# Side-chain swaps in a nanobody against an archaeal HypC/HybG/HupF chaperone

Target, a HypC/HybG/HupF family hydrogenase formation chaperone: MCLGIPARVVAVRGKQAVLDLRGREVVADASAVSVSPGDYVLAYSGLIVQVLSREEAEETLALLDQVERAAPVTQ

Starting nanobody: QVQLQESGGGLVQAGGSLRLSCAASGSLSGVVYMGWYRQAPGKEREFVAGIASGGSTDYADSVKGRFTISRDNAKNTVYLQMNSLKPEDTAVYYCAVEKKQRPTAGVPAGAYEIYWGQGTQVTVSS

The site consists mostly of target strands, where Val18, Val26 and Val27 lie alongside charged Arg13, Arg24 and Glu25. The nanobody meets it mainly through CDR3, with help from CDR1 and the framework. Numbering runs sequentially along each chain rather than following an antibody scheme.

All structures and binding effects come from computer modelling, not experiment. Each mutant is built on, and compared with, the best design so far, called the working design.

## Val107 to Ile

Val107 in CDR3 rests against the target's Arg24. With Ile, predicted binding is essentially unchanged. The longer side chain makes the same contact, so its extra carbon appears to add little, and Val stays.

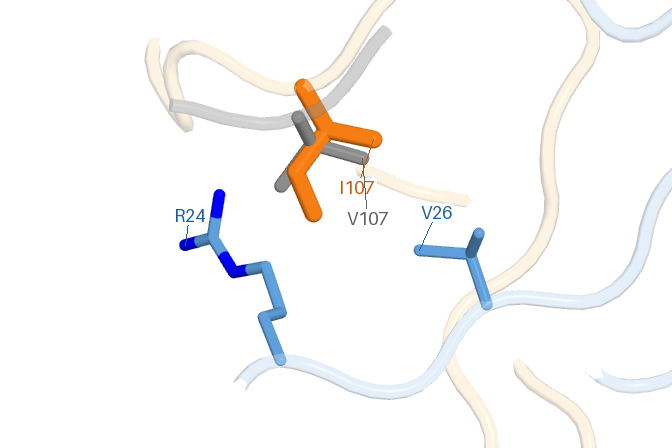
Val107 to Ile near Arg24 and Val26, with the old side chain gray, the new one orange and target residues blue. Dashes in these pictures mark polar contacts in a single prediction; a bond that most other predictions lack is treated as absent in the text.

## Asp58 to Arg

Asp58 in CDR2 only grazes the target's Arg13. The Arg mutant underperforms in silico and is dropped. No reliable pose emerges, so repulsion between the arginines is a plausible but unconfirmed cause.

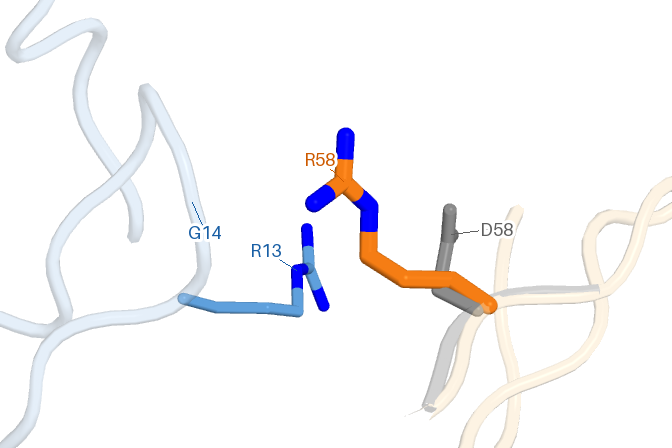
Asp58 to Arg, with target Arg13 and Gly14.

## Tyr33 to Phe

Tyr33 in CDR1 lies against the target's Arg13 and hydrogen-bonds to it. Predicted affinity holds steady with Phe. The ring contact survives and the binder's Tyr37 picks up a hydrogen bond to Arg13, perhaps compensating for the missing hydroxyl. Tyr33 is retained.

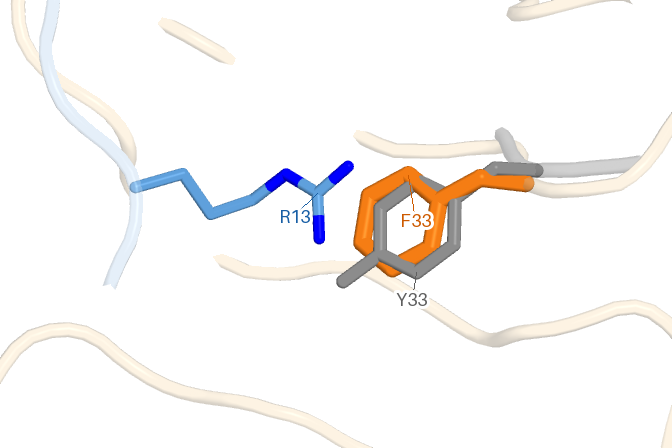
Tyr33 to Phe beside target Arg13.

## Gly106 to Arg and Tyr112 to Lys

In CDR3, Gly106 has no lasting target contact, while Tyr112 forms a backbone hydrogen bond with the target's Val27. Predicted binding is stronger, and this double mutant becomes the working design.

Lys112 keeps the backbone bond, leans on Val27 and hydrogen-bonds to the target's Gln16, although it sits near the like charge of Arg13. Arg106 finds no steady partner, and the binder's Pro108 leaves target Leu21. The new contacts suggest Lys112 contributes, but neither swap is tested alone.

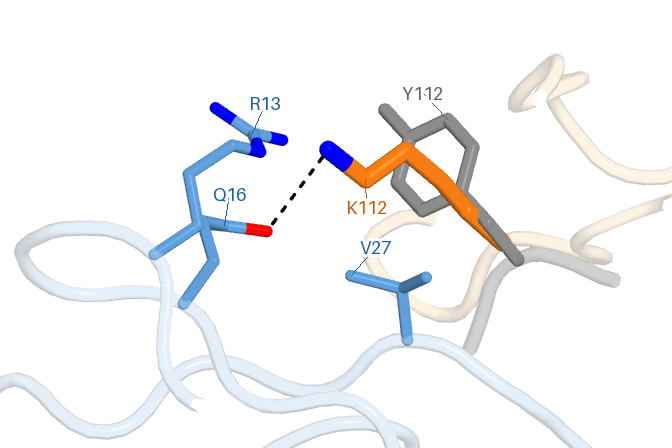
Tyr112 to Lys, with target Arg13, Gln16 and Val27.

## Ala111 to Phe

Ala111 in CDR3 only brushes the target's Val27, Ser45 and Gly46. With Phe, predicted affinity increases. The ring reaches target Leu21, Val26, Ala28, Ala43 and Gly46, probably filling a hydrophobic pocket that a methyl group leaves largely empty. Phe111 joins Arg106 and Lys112 in the working design.

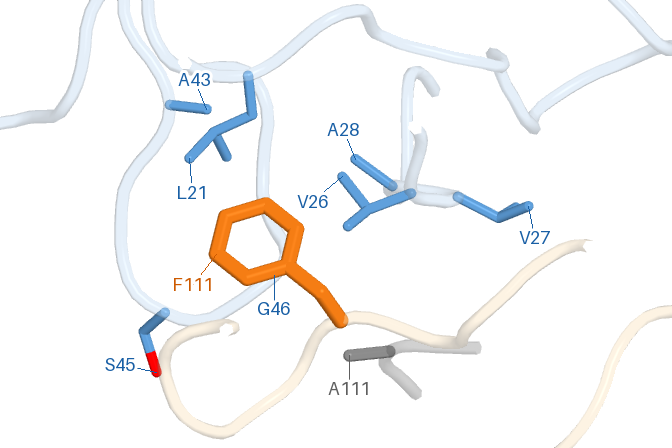
Ala111 to Phe among target Leu21, Val26, Ala28, Ala43 and Gly46.

## Pro108 to Lys

Pro108 in CDR3 now contacts the target's Ile5. The Lys mutant performs comparably in silico and is not adopted. Lys108 has no stable partner and the binder's Phe111 loses Leu21, suggesting that neither lost contact is essential.

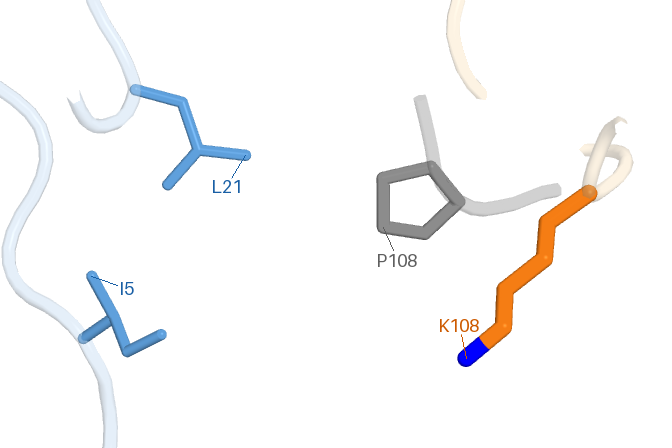
Pro108 to Lys, with target Ile5 and Leu21.

## Phe111 to Trp

Phe111 occupies the pocket between the target's Leu21, Val26 and Ala43. Predicted binding is weaker with Trp, so Phe stays. The indole contacts Leu19 instead of Leu21 and keeps the other partners. The contact changes alone explain little, though the bulkier ring may fit less comfortably.

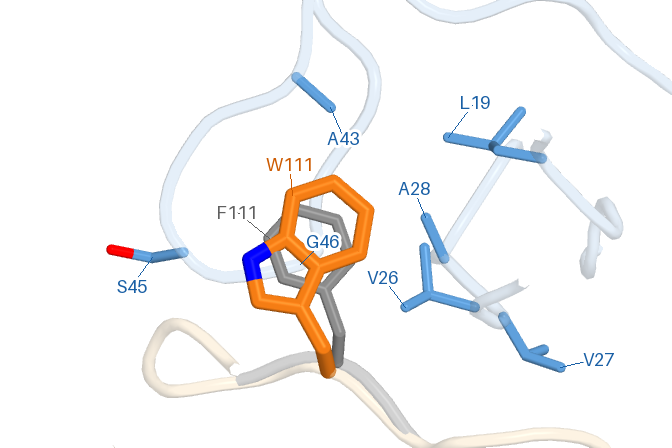
Phe111 to Trp among target Leu19, Val26, Ala28, Ala43 and Gly46.

## Gly110 to Tyr and Lys112 to Tyr

Gly110 in CDR3 skims the target's Ser45 and Gly46, while Lys112 engages Gln16 and Val27. Predicted affinity decreases sharply, and the pair is rejected.

The pose shifts: Tyr110 finds no steady contact, Tyr112 holds Val27 but not Gln16, and Phe111 trades Leu21, Ala28 and Ala43 for Arg24. The binder's Ile114 gains a backbone bond to Glu25, but its Arg106 nears the target's similarly charged Arg22. Disturbance of the pocket may explain the loss, though either swap could be responsible.

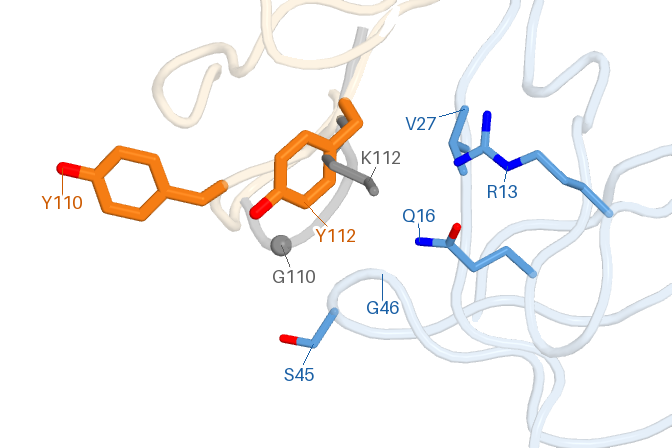
Gly110 to Tyr and Lys112 to Tyr, with target Arg13, Gln16, Val27, Ser45 and Gly46.

## Val107 to Trp

Val107 touches the target's Arg24 and Val26 in the working design. Trp leaves predicted binding about level and is not carried forward. It meets the same residues, which suggests an open position where added bulk earns nothing.

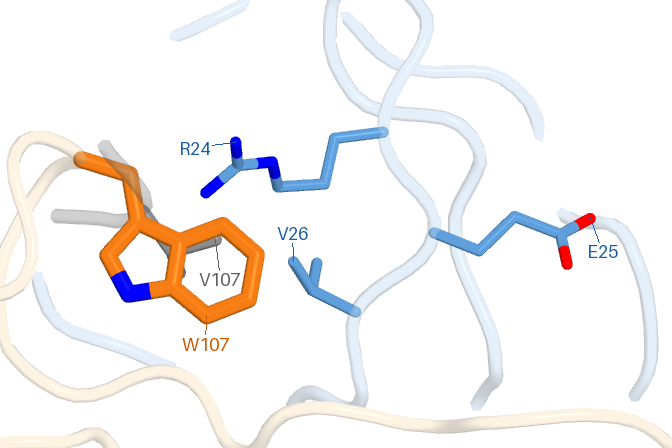
Val107 to Trp beside target Arg24, Glu25 and Val26.

## Tyr33 to Val and Arg102 to Tyr

Tyr33 lies along the target's Arg13, and Arg102 in CDR3 has no persistent contact. This mutant underperforms the working design in silico and is set aside. Val33 hardly reaches Arg13, and Tyr102 stays unengaged. Since Phe is tolerated at 33, losing the ring against the arginine is the likelier cause, but the swaps are not separated.

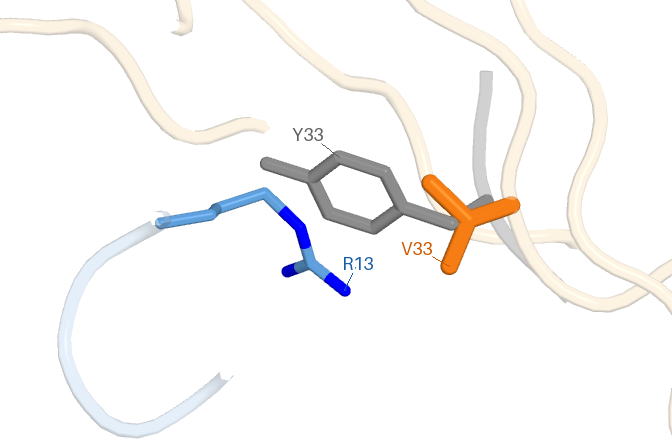
Tyr33 to Val beside target Arg13.

## Pro108 to Gly

Gly replaces the rigid Pro108, which sits against the target's Ile5. Predicted affinity is much the same, and Pro remains. As with Lys, the Ile5 contact disappears and Phe111 lets go of Leu21, so the proline ring seems dispensable.

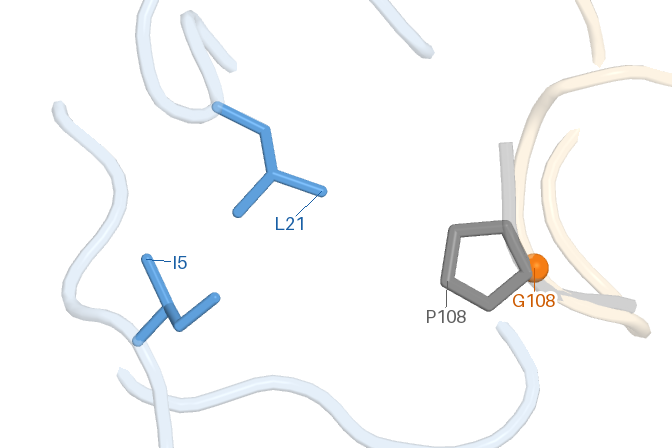
Pro108 to Gly, with target Ile5 and Leu21.

## Val107 to Tyr and Ala109 to Gln

Val107 contacts the target's Arg24 and Val26, while Ala109 in CDR3 lightly touches Ser45 and Gly46. The mutant matches the working design in silico without replacing it. Tyr107 only grazes Arg24, Gln109 remains marginal, and Phe111 again loses Leu21. Both swapped positions appear peripheral.

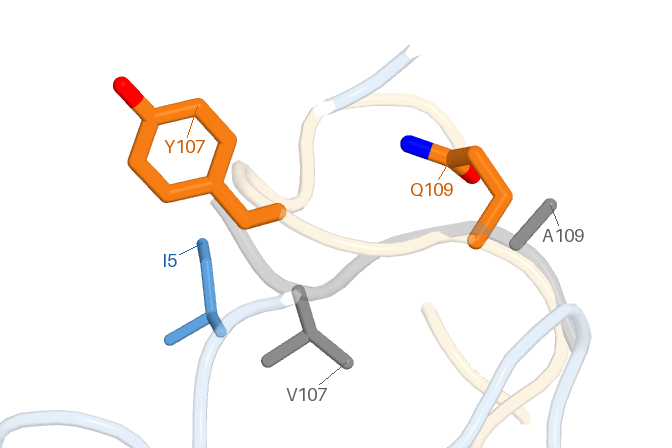
Val107 to Tyr and Ala109 to Gln, with target Ile5 and the old binder laid onto the new pose.

## Phe111 to Ile

Ile replaces the Phe111 ring, which spans the target pocket from Leu21 to Ala43. Predicted affinity decreases, and Phe is kept. Ile111 retains only Val26 and Gly46, apparently too short to fill the space. Together with the Ala and Trp results, this suggests that size and shape matter as well as hydrophobicity.

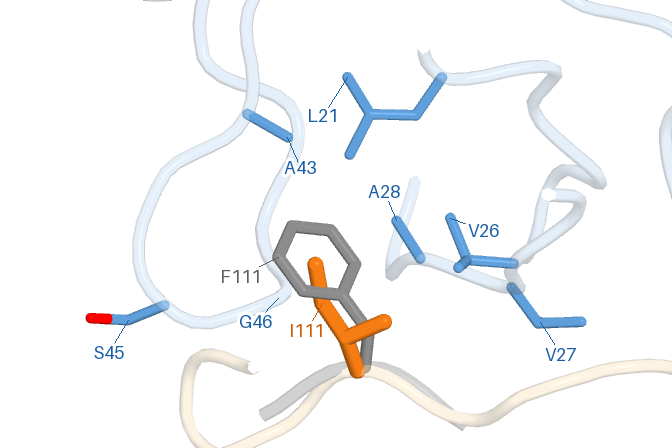
Phe111 to Ile among target Leu21, Val26, Ala28, Ala43 and Gly46.

## Glu98 to Gln

Glu98 in CDR3 forms a salt bridge with the target's Arg13 and touches Val27. Gln makes predicted binding weaker and is discarded.

Gln98 keeps Val27 but hydrogen-bonds to Gln16, which Lys112 releases as it also moves away from Arg13. The binder's Tyr37 loses Val18, and its Asp58 takes over the salt bridge. Because Gln is nearly the size of Glu, the charge at 98 is probably what holds this arrangement together.

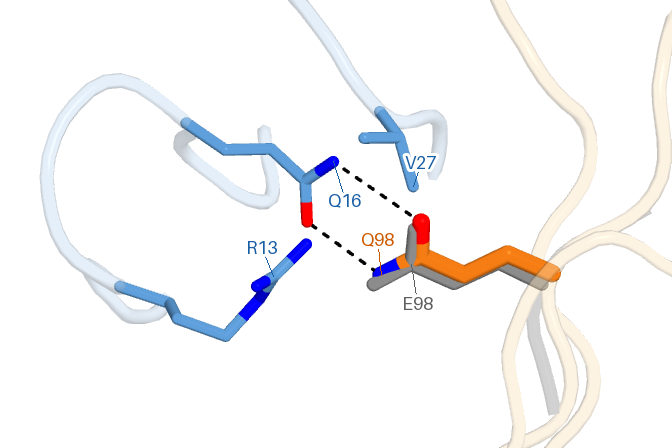
Glu98 to Gln, with target Arg13, Gln16 and Val27.

## Ala109 to Arg

Ala109 sits at the fringe of the target's Ser45 and Gly46. Arg brings no appreciable change in predicted affinity, so Ala stays. Contact remains faint, and the long side chain likely points into solvent.

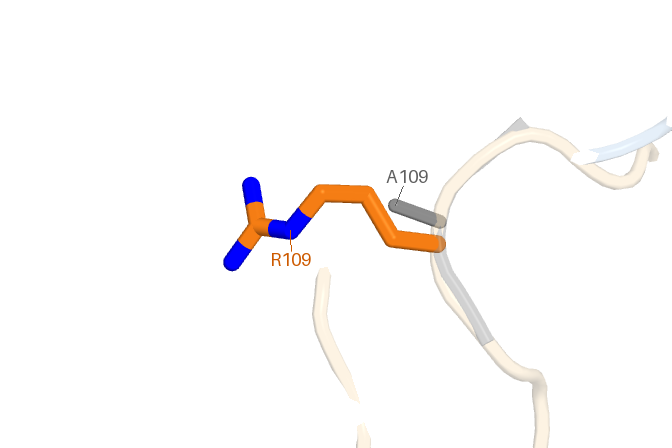
Ala109 to Arg, with no target residue close enough to be drawn.

## Glu98 to Ser and Gly110 to Arg

Glu98 pairs with the target's Arg13 and touches Val27, and Gly110 passes close to Ser45 and Gly46. Predicted binding is far weaker, and neither swap is kept. The model cannot place this mutant with confidence. Ser cannot form the salt bridge and Arg may crowd the target loop, but their shares are unknown.

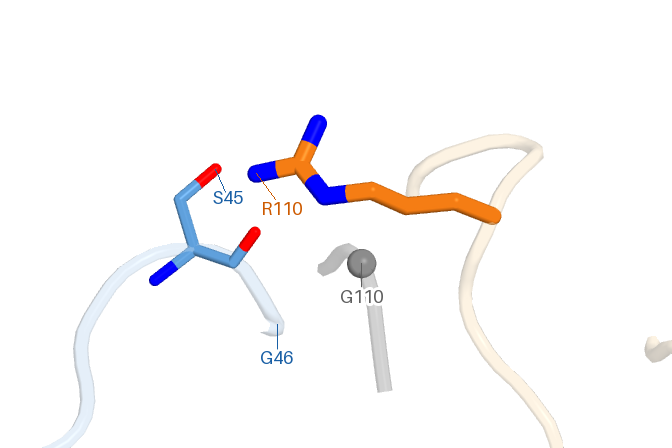
Gly110 to Arg near target Ser45 and Gly46, with the mutant laid onto the earlier design's pose.

## Ala109 to Leu and Gly110 to Pro

Ala109 and Gly110 both make glancing contact with the target's Ser45 and Gly46. In silico, the mutant underperforms and is not retained. Leu109 settles against Ser45, Pro110 just reaches Gly46, and Phe111 loses Leu21. Position 109 tolerates other large residues, so proline's backbone constraint is the more likely, though unproven, cause.

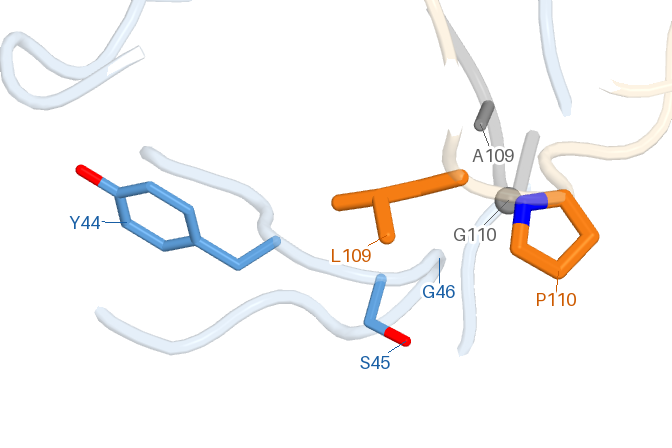
Ala109 to Leu and Gly110 to Pro beside target Tyr44, Ser45 and Gly46.

## Glu98 to Asp and Glu113 to Lys

These CDR3 glutamates form salt bridges with the target, Glu98 with Arg13 and Glu113 with Arg24. Predicted affinity falls steeply, leaving the working design in place.

Asp98 preserves its bridge and the Val27 contact, whereas Lys113 loses Arg24 and only brushes Glu25. The pose shifts, Lys112 moves away from Arg13, and framework Glu44 loses target Arg8 and Pro37. Charge reversal at 113 is the likelier cause, although the shorter Asp may contribute.

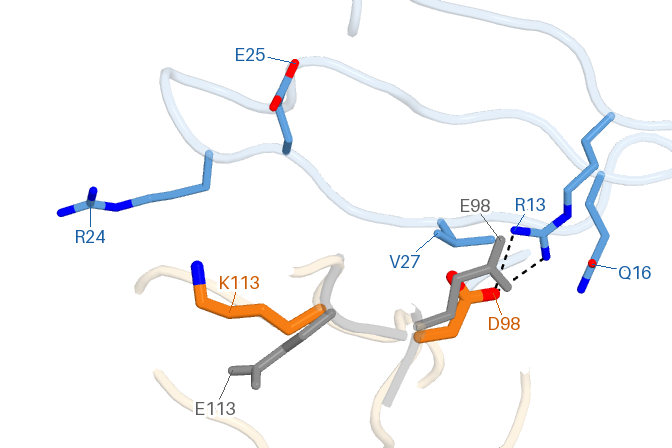
Glu98 to Asp and Glu113 to Lys, with target Arg13, Gln16, Arg24, Glu25 and Val27.

## The final design

The best design carries Gly106 to Arg, Ala111 to Phe and Tyr112 to Lys. Its predicted binding is far stronger than that of the starting nanobody, and the modelled interface is moderately confident.

Final sequence: QVQLQESGGGLVQAGGSLRLSCAASGSLSGVVYMGWYRQAPGKEREFVAGIASGGSTDYADSVKGRFTISRDNAKNTVYLQMNSLKPEDTAVYYCAVEKKQRPTARVPAGFKEIYWGQGTQVTVSS

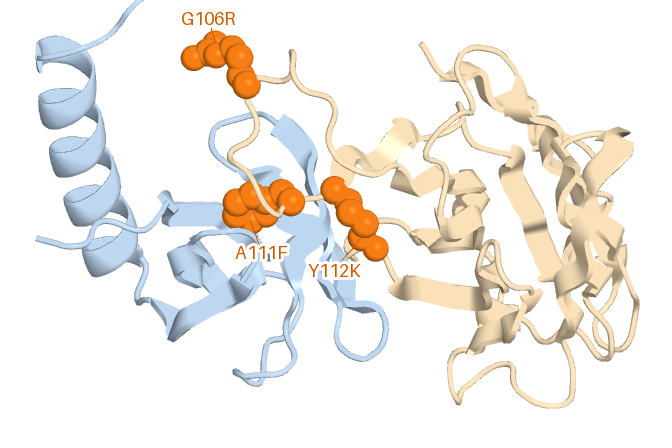
The final complex, with the target pale blue, the binder pale orange and side chains that differ from the start as orange spheres.

## What this target wants

The predictions favor Phe at binder position 111, filling the target pocket around Val26, Ala28 and Ala43 better than Ala, Ile or Trp. They also favor acidic residues facing the target's arginines: Glu98 at Arg13 and, on less direct evidence, Glu113 at Arg24. An aromatic ring at 33 appears to suit Arg13, and Lys112, favored only in paired swaps, reaches Gln16 while holding the backbone bond to Val27. Tyr37, Glu44, Phe47, Ile114 and Trp116 complete the modelled interface but are untested.

Positions 107 to 109 accept varied side chains without predicted gain. The predictions argue against removing or reversing the acidic charges and against Arg at 58. Gly110 is best left alone, since every mutant replacing it underperforms in silico, though always alongside another swap.